The site on this PepSY-like target is chemically mixed. A helix presents a row of lysines (K84, K88, K92) with L87 and T91 among them. Beside it, strands and loops bring aromatic and greasy side chains (F79, Y96, L101) close to acids (D78, D80). A binder has to cover the greasy parts without stranding charge, and place its own charges so that they meet opposite ones. The binder here is an 86-residue minibinder with helices and a four-stranded sheet, and the sheet supplies most of the contacts.

The target is a beta-lactamase-inhibitor-like PepSY-like domain-containing protein from Bacteroidota: MKKILIAAAILLSTSSFATTNNDLNDKGNLKSLLGKVSSVQWKSAANYEKASVLVEEQKVDVYYNTNGDLIGTTRYQDFDKLPKNALKTITKNYTYPEYSLQECISFVDSSNEKTYYVSMVSENSYLVLAITEYGEVNVFANNKK

The starting binder, which serves as the first reference: EEVEIIEIEVEEEDLDEDLEELVEDDEEDLKDKEEDFKNLLRAFEEMKKKGLKYILFRFPGDDSFRVIIKILKGNKIRVVIFYFKE

Structure prediction before any mutation:
Amino acid sequence: MKKILIAAAILLSTSSFATTNNDLNDKGNLKSLLGKVSSVQWKSAANYEKASVLVEEQKVDVYYNTNGDLIGTTRYQDFDKLPKNALKTITKNYTYPEYSLQECISFVDSSNEKTYYVSMVSENSYLVLAITEYGEVNVFANNKK
Amino acid sequence: EEVEIIEIEVEEEDLDEDLEELVEDDEEDLKDKEEDFKNLLRAFEEMKKKGLKYILFRFPGDDSFRVIIKILKGNKIRVVIFYFKE
């Protein structure tokens, strides 16, 4: 399953435009079409390559596996526009003052299936929730500090 | 069985006044929530000091009522109030 690779990518997205120094220098062979766009920033990791671009002033990340196949695309997601039953679950369990929302994104995979990811910080951990299109909420990662 | 949603956009400077208007007398339950609104305003000020863009607020003891505040451009905020009915 590609979810482990996507988990790493999503956790990295929590600092997407706060990063100041690590433009992707790696213009690997997977990006021939995106490589024609000068504003695209590339990053390589062991199991994926990522192209980052601004669309209407919002960051869009496009992920490819090492074979050049599309894994999926992440975009900013307004948290308050998530499915209502997901909002019900999250606001029951993960609220002020124990939790602070860090980032909310959508991920659309190569089959056009959408998943939302919400990252949150507590006193003890970084938490990532995965939300289905139908509003089911699961803990995707819980990284203790 | 459904969710009622109230969504307003206000200036940051006016949040306390606009929340007080919501406390006035559209429903009896809103008067019971005056202390919770004061706690929400306190949480909002702390959120601004920390530079957070969202607050997710759940009123103590009330599992049906939620507030989400989002910081917008231009000193505006979006206040979304959910009332989740079972």

Every structure and ranking described here is a computed prediction, not a laboratory measurement. Each mutant is built on the reference, meaning the best design so far, and replaces it only if it ranks better.

## R66→E/I68→W

Both changes fall on strand 3 of the binder. In the reference, R66 hydrogen-bonds to target T91 and lies against T91 and K92, while I68 sits against F79, D80 and T91. The mutant ranks far worse, and the reference stays. The model no longer places this binder reliably, so there are no new contacts to read. An acid near K92 looks reasonable on charge alone, so the trouble may lie in the bulk of tryptophan, though the pair cannot be separated.

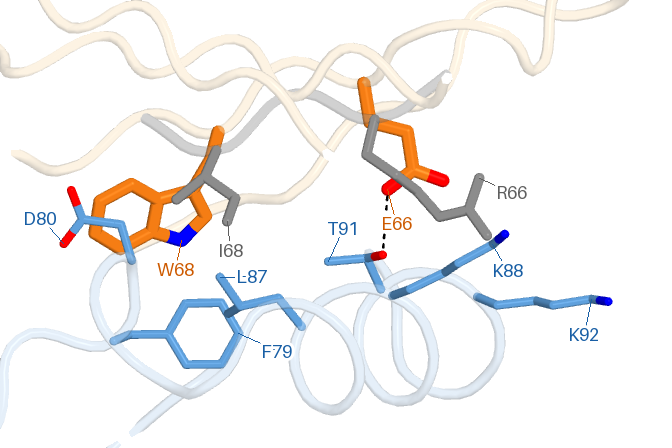
Close-up of R66→E/I68→W with target residues F79, D80, L87, K88, T91 and K92; the old side chains are gray, the new ones orange and the target's residues blue. Throughout, dashed lines are the polar contacts of just the one model drawn; the text follows the consensus of the predictions, so the two can differ.

## L56→I/I68→F

L56, on strand 2, contacts F79 and T95, and its backbone pairs with that of Y96. I68 again starts against F79, D80 and T91. This mutant outperforms the reference in silico and becomes the new reference. I56 keeps its predecessor's contacts and adds T91. F68 gives up D80 and T91 but now meets F79 and L101. Nearby, F82 gains contacts with D80 and T91, while Y54 loses its hydrogen bonds to D80 and the F79 backbone, along with its packing against F79. A likely reason for the net gain is that an aromatic ring at 68 suits the greasy pair F79 and L101.

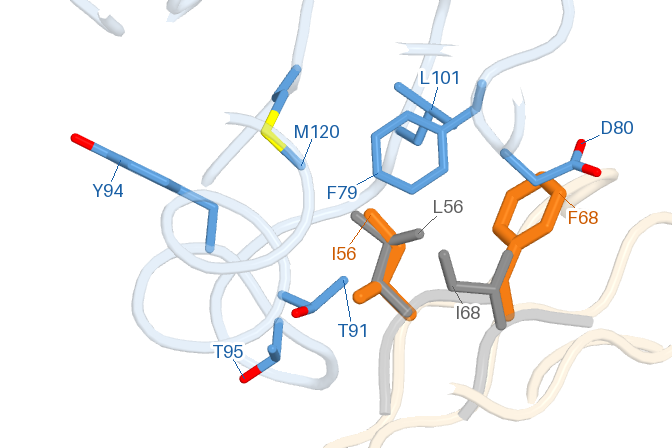
Close-up of L56→I/I68→F with target residues F79, D80, T91, Y94, T95, L101 and M120.

## E46→A/L52→V

E46, on helix 2, hydrogen-bonds to target Y96. L52, in a loop, makes only slight contact with S100. The mutant ranks worse and is not carried forward. A46 merely grazes Y96, and V52 touches S100 as lightly as leucine did. M47 moves against Y96, but I5 loses its contact with K84. The probable cost is the hydrogen bond to Y96, which alanine's side chain cannot make.

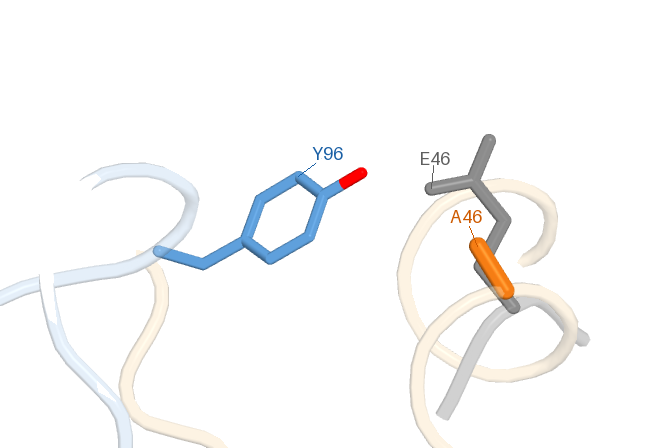
Close-up of E46→A with target residue Y96.

## E46→A/I56→Y

The same alanine change returns, again removing the hydrogen bond to Y96, now joined by a change at I56, which touches F79, T91 and T95 and pairs through its backbone with Y96. The mutant ranks far worse, so the reference holds. No dependable placement comes out of the model. E46→A did less damage in its earlier pairing, which suggests that tyrosine at 56 adds to the harm, perhaps because it is too large for the space isoleucine fills.

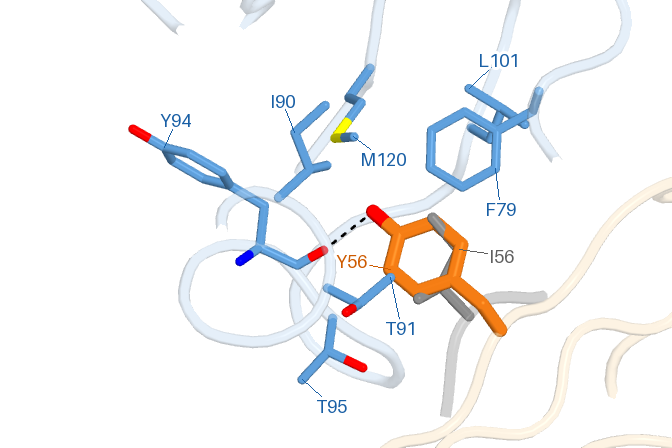
Close-up of I56→Y with target residues F79, I90, T91, Y94, T95, L101 and M120.

## I56→L/V80→K

This mutant puts back the leucine that the starting design had at 56, where I56 now touches F79, T91 and T95. It also changes V80, on strand 4, which lies against target D80. It ranks far worse, and the reference is unchanged. L56 keeps F79, T95 and the backbone pairing but loses T91. K80 forms a salt bridge with D80, and F68 also reaches D80. Against that, I5 loses K84 and F82 loses T91, while R78 is no longer close to K81. These contacts do not explain so large a drop, but they do show that a new salt bridge is no guarantee of a better rank.

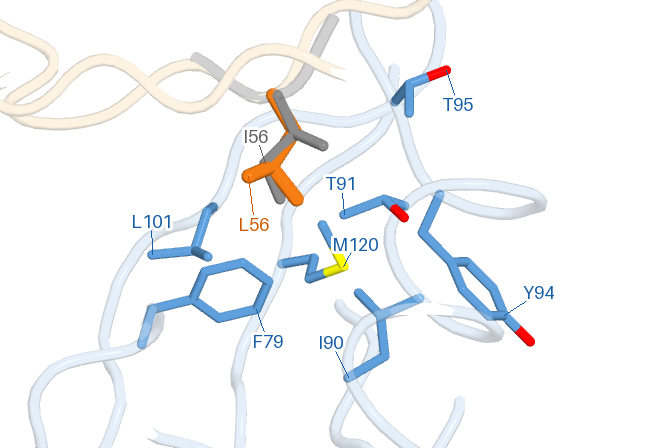
Close-up of I56→L with target residues F79, I90, T91, Y94, T95, L101 and M120.

## K50→M/I56→V

K50, on helix 2, has a slight contact with Y96. I56 holds F79, T91 and T95 as before. The mutant underperforms the reference in silico and is set aside. V56 keeps F79, T91 and the backbone pairing but loses T95, and M50 has no lasting contact with the target. L52 now reaches S100, while I5 comes away from K84. Valine is smaller than isoleucine and probably fills this spot less completely, although K50→M may contribute.

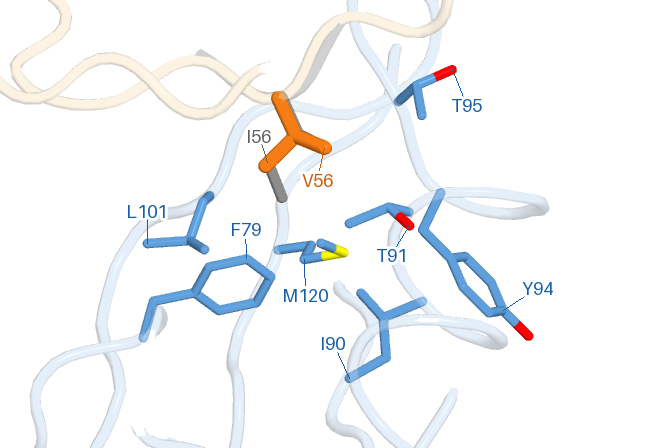
Close-up of I56→V with target residues F79, I90, T91, Y94, T95, L101 and M120.

## V3→Y/R66→D

V3, on strand 1, rests against K84. In the current reference, the R66 side chain hydrogen-bonds to T91 and to the backbone of K88, and also lies along T91 and K92. The mutant ranks far worse, leaving the reference in place. Its position on the target cannot be predicted with confidence. Aspartate is much shorter than arginine and probably cannot span the same contacts, but V3→Y could share the blame.

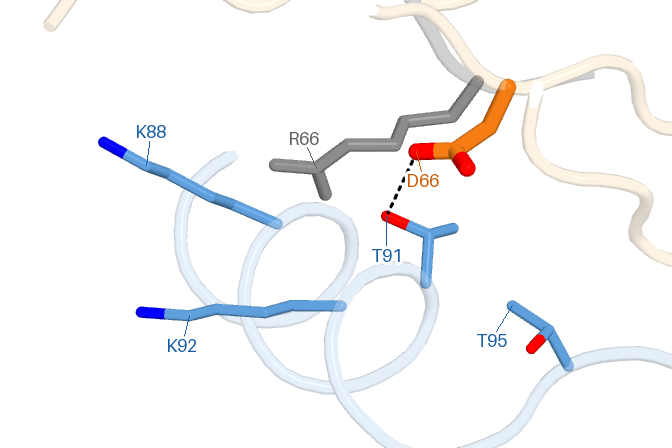
Close-up of R66→D with target residues K88, T91, K92 and T95.

## E46→A/I56→E

E46 again gives up its hydrogen bond to Y96, and I56, in contact with F79, T91 and T95, becomes an acid. This mutant also ranks far worse, and the reference remains. The model finds no trustworthy arrangement for it. The likely problem is a charged side chain placed where a greasy one had been lying against F79.

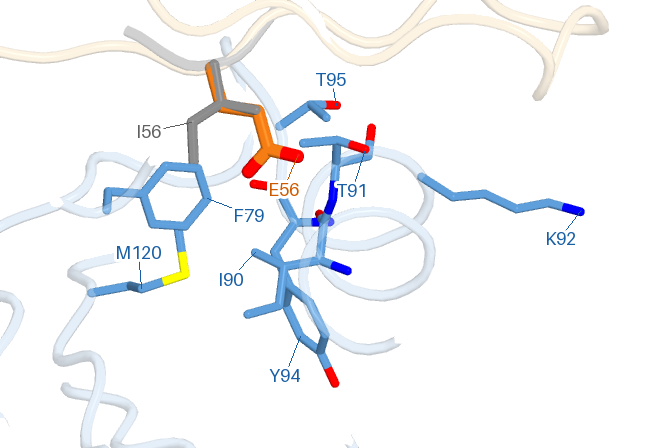
Close-up of I56→E, with the variant laid onto the earlier design's pose, and target residues F79, I90, T91, K92, Y94, T95 and M120.

## E1→D/Y54→N

E1, in the N-terminal loop, has no lasting contact in the reference, and Y54, on strand 2, lies against L101. The mutant ranks about level, so the reference is kept. D1 forms a salt bridge with K88, N54 still touches L101, and L52 gains S100. Asparagine's retained contact with L101 may be why losing the tyrosine ring costs so little, though a gain at position 1 could be hiding a loss at 54.

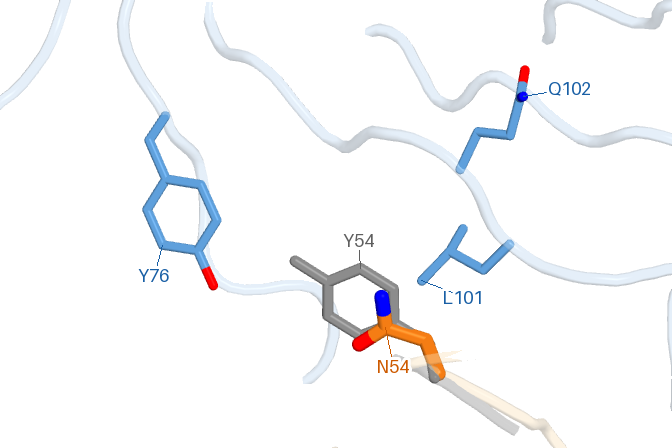
Close-up of Y54→N with target residues Y76, L101 and Q102.

## A43→T/R78→D

A43, on helix 2, sits against Y96. R78, on strand 4, forms a salt bridge with target D80, despite lying near the like-charged K81. The mutant ranks far worse and is dropped. T43 still meets Y96, but the binder's new D78 has no stable partner. I5 also loses K84, R58 loses K92, and K70 loses its hydrogen bond to Y76. The simplest inference is charge reversal: an acid at 78 cannot pair with D80 and would tend to repel it.

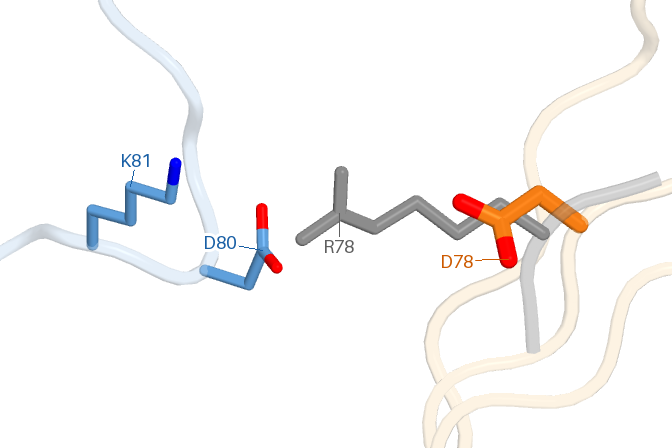
Close-up of R78→D with target residues D80 and K81.

## K38→E/S64→N

Neither K38, on helix 2, nor S64, in a loop, has a lasting contact with the target. The mutant ranks better and becomes the reference. E38 and N64 make no lasting contact either, and the only listed difference is that I5 loses K84. The interface therefore does not explain the improvement. An effect within the binder itself is possible but not shown.

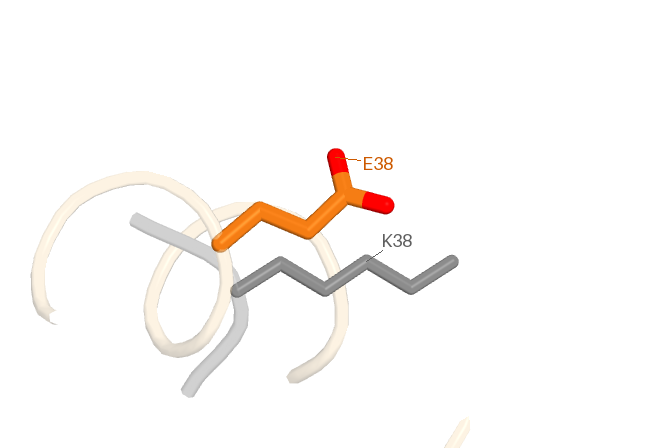
Close-up of K38→E, where no target residue is close enough to be drawn.

## E2→R/I55→L

E2, in the N-terminal loop, touches nothing steadily, while I55, on strand 2, lies against Y96. This mutant outperforms the reference in silico and takes its place. L55 keeps the Y96 contact, and R2 remains without a partner. F68 gains D80, and F82 loses T91. Such small shifts leave the improvement largely unexplained, and neither change can be credited alone.

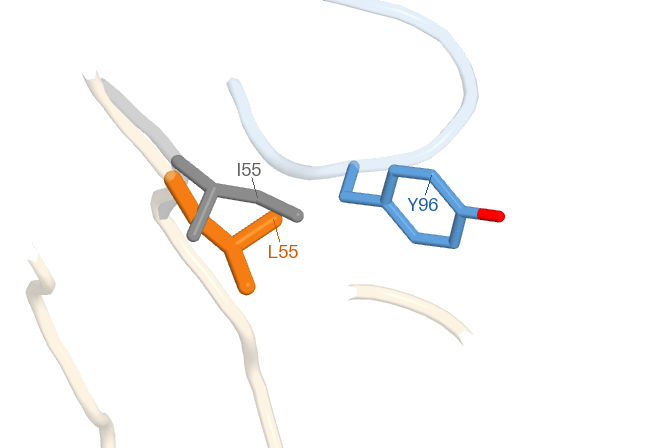
Close-up of I55→L with target residue Y96.

## E1→S/E27→G

In the new reference, E1 lies against K88 and forms a salt bridge with it. E27, in another loop, has no steady contact. The mutant ranks about the same, so the reference stays. S1 loses K88 altogether, and G27 touches nothing. The E1 salt bridge may therefore add little to the predicted rank, unless E27→G offsets its loss.

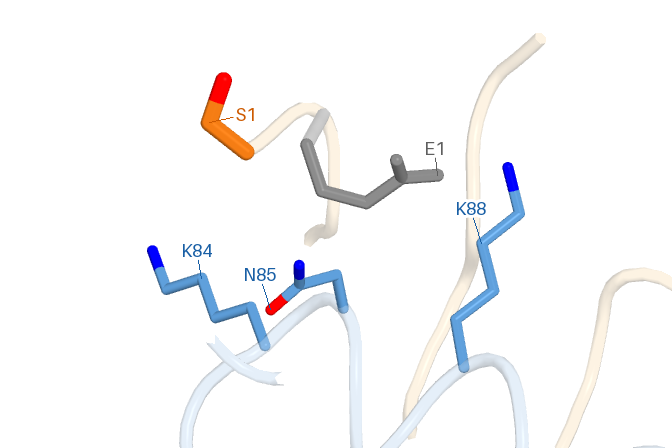
Close-up of E1→S with target residues K84, N85 and K88.

## E1→K/L52→S

Here E1, with its salt bridge to K88, changes sign, and L52, which lightly touches S100 and Q102, becomes smaller and polar. The mutant ranks worse and is not adopted. K1 now lies close to K88, S52 keeps only its faint contact with S100, and R78 loses its salt bridge with target D78. Repulsion between K1 and K88 is a reasonable explanation, with L52→S as a possible contributor.

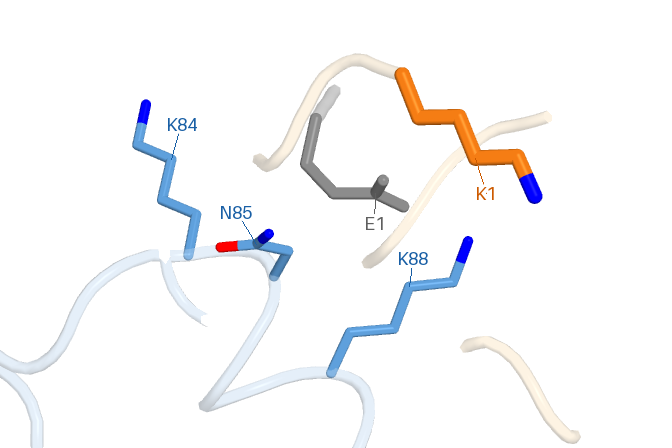
Close-up of E1→K with target residues K84, N85 and K88.

## K31→E/E34→K

These two helix 2 residues swap charges, and neither has a lasting contact with the target beforehand. The mutant ranks about the same, and the reference is retained. E31 and K34 make no steady contact either, which fits a pair of positions lying away from the interface.

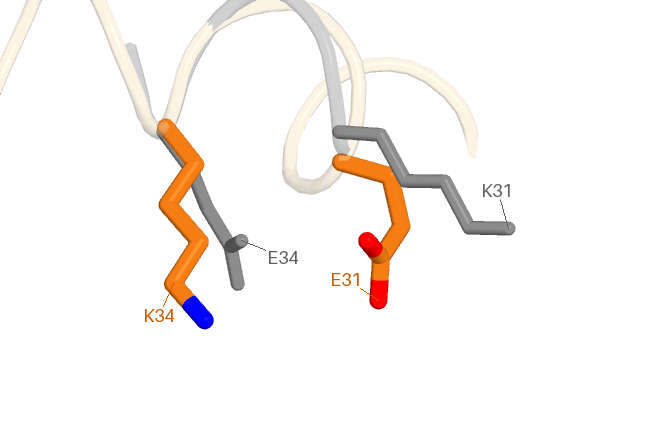
Close-up of K31→E/E34→K, where no target residue is close enough to be drawn.

## V80→N/F84→M

Both changes are on strand 4. V80 lies against D80, and F84 against L87 and K88. The mutant underperforms the reference in silico, so the reference stands. N80 still touches D80, but M84 keeps only K88. The V3 backbone gains a hydrogen bond to K84 and K70 a salt bridge with target D78, while R78 moves away from K81. Losing the phenylalanine ring and its contact with L87 is the likelier cost, though V80→N cannot be ruled out.

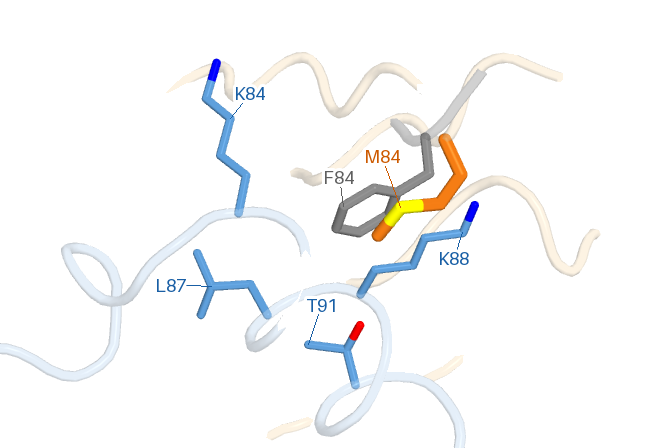
Close-up of F84→M with target residues K84, L87, K88 and T91.

## The final design

The overall best is the E2→R/I55→L mutant, which also carries L56→I/I68→F and K38→E/S64→N. It ranks far better than the starting design, and its interface is predicted with confidence.

The final binder sequence: ERVEIIEIEVEEEDLDEDLEELVEDDEEDLKDKEEDFENLLRAFEEMKKKGLKYLIFRFPGDDNFRVFIKILKGNKIRVVIFYFKE

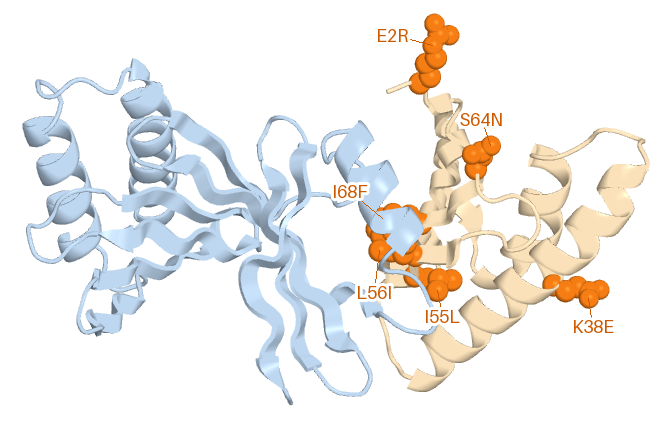
The whole final complex, with the target in pale blue, the binder in pale orange and the side chains that differ from the start as orange spheres.

## What this target wants from a binder

The predictions favor a greasy strand core with well-placed charges around it. Position 56 faces F79, T91 and T95 and seems to want a mid-sized aliphatic side chain. Isoleucine is in the best design, while valine, leucine, tyrosine and glutamate all appear in mutants that rank lower, each alongside a second change. At 68, phenylalanine meets F79 and L101 and belongs to an improving pair, whereas tryptophan appears only in a failing one. Phenylalanine at 84, against L87 and K88, also looks worth keeping. At 55, either isoleucine or leucine can cover Y96.

For charge, the predictions favor arginine at 78, facing D78 and D80, and arginine at 66, reaching T91, K92 and the backbone of K88. Acids at either position come with large drops. Glutamate at 46 is worth keeping for its hydrogen bond to Y96. Position 1 is more forgiving: an acid can pair with K88 and serine ranks level, but lysine is best avoided so close to another lysine.

Some of the improvement comes with changes that touch nothing on the target, so contacts alone do not account for the ranking. Most changes were also tested in pairs, so these preferences are good starting points for single-change tests, not settled rules.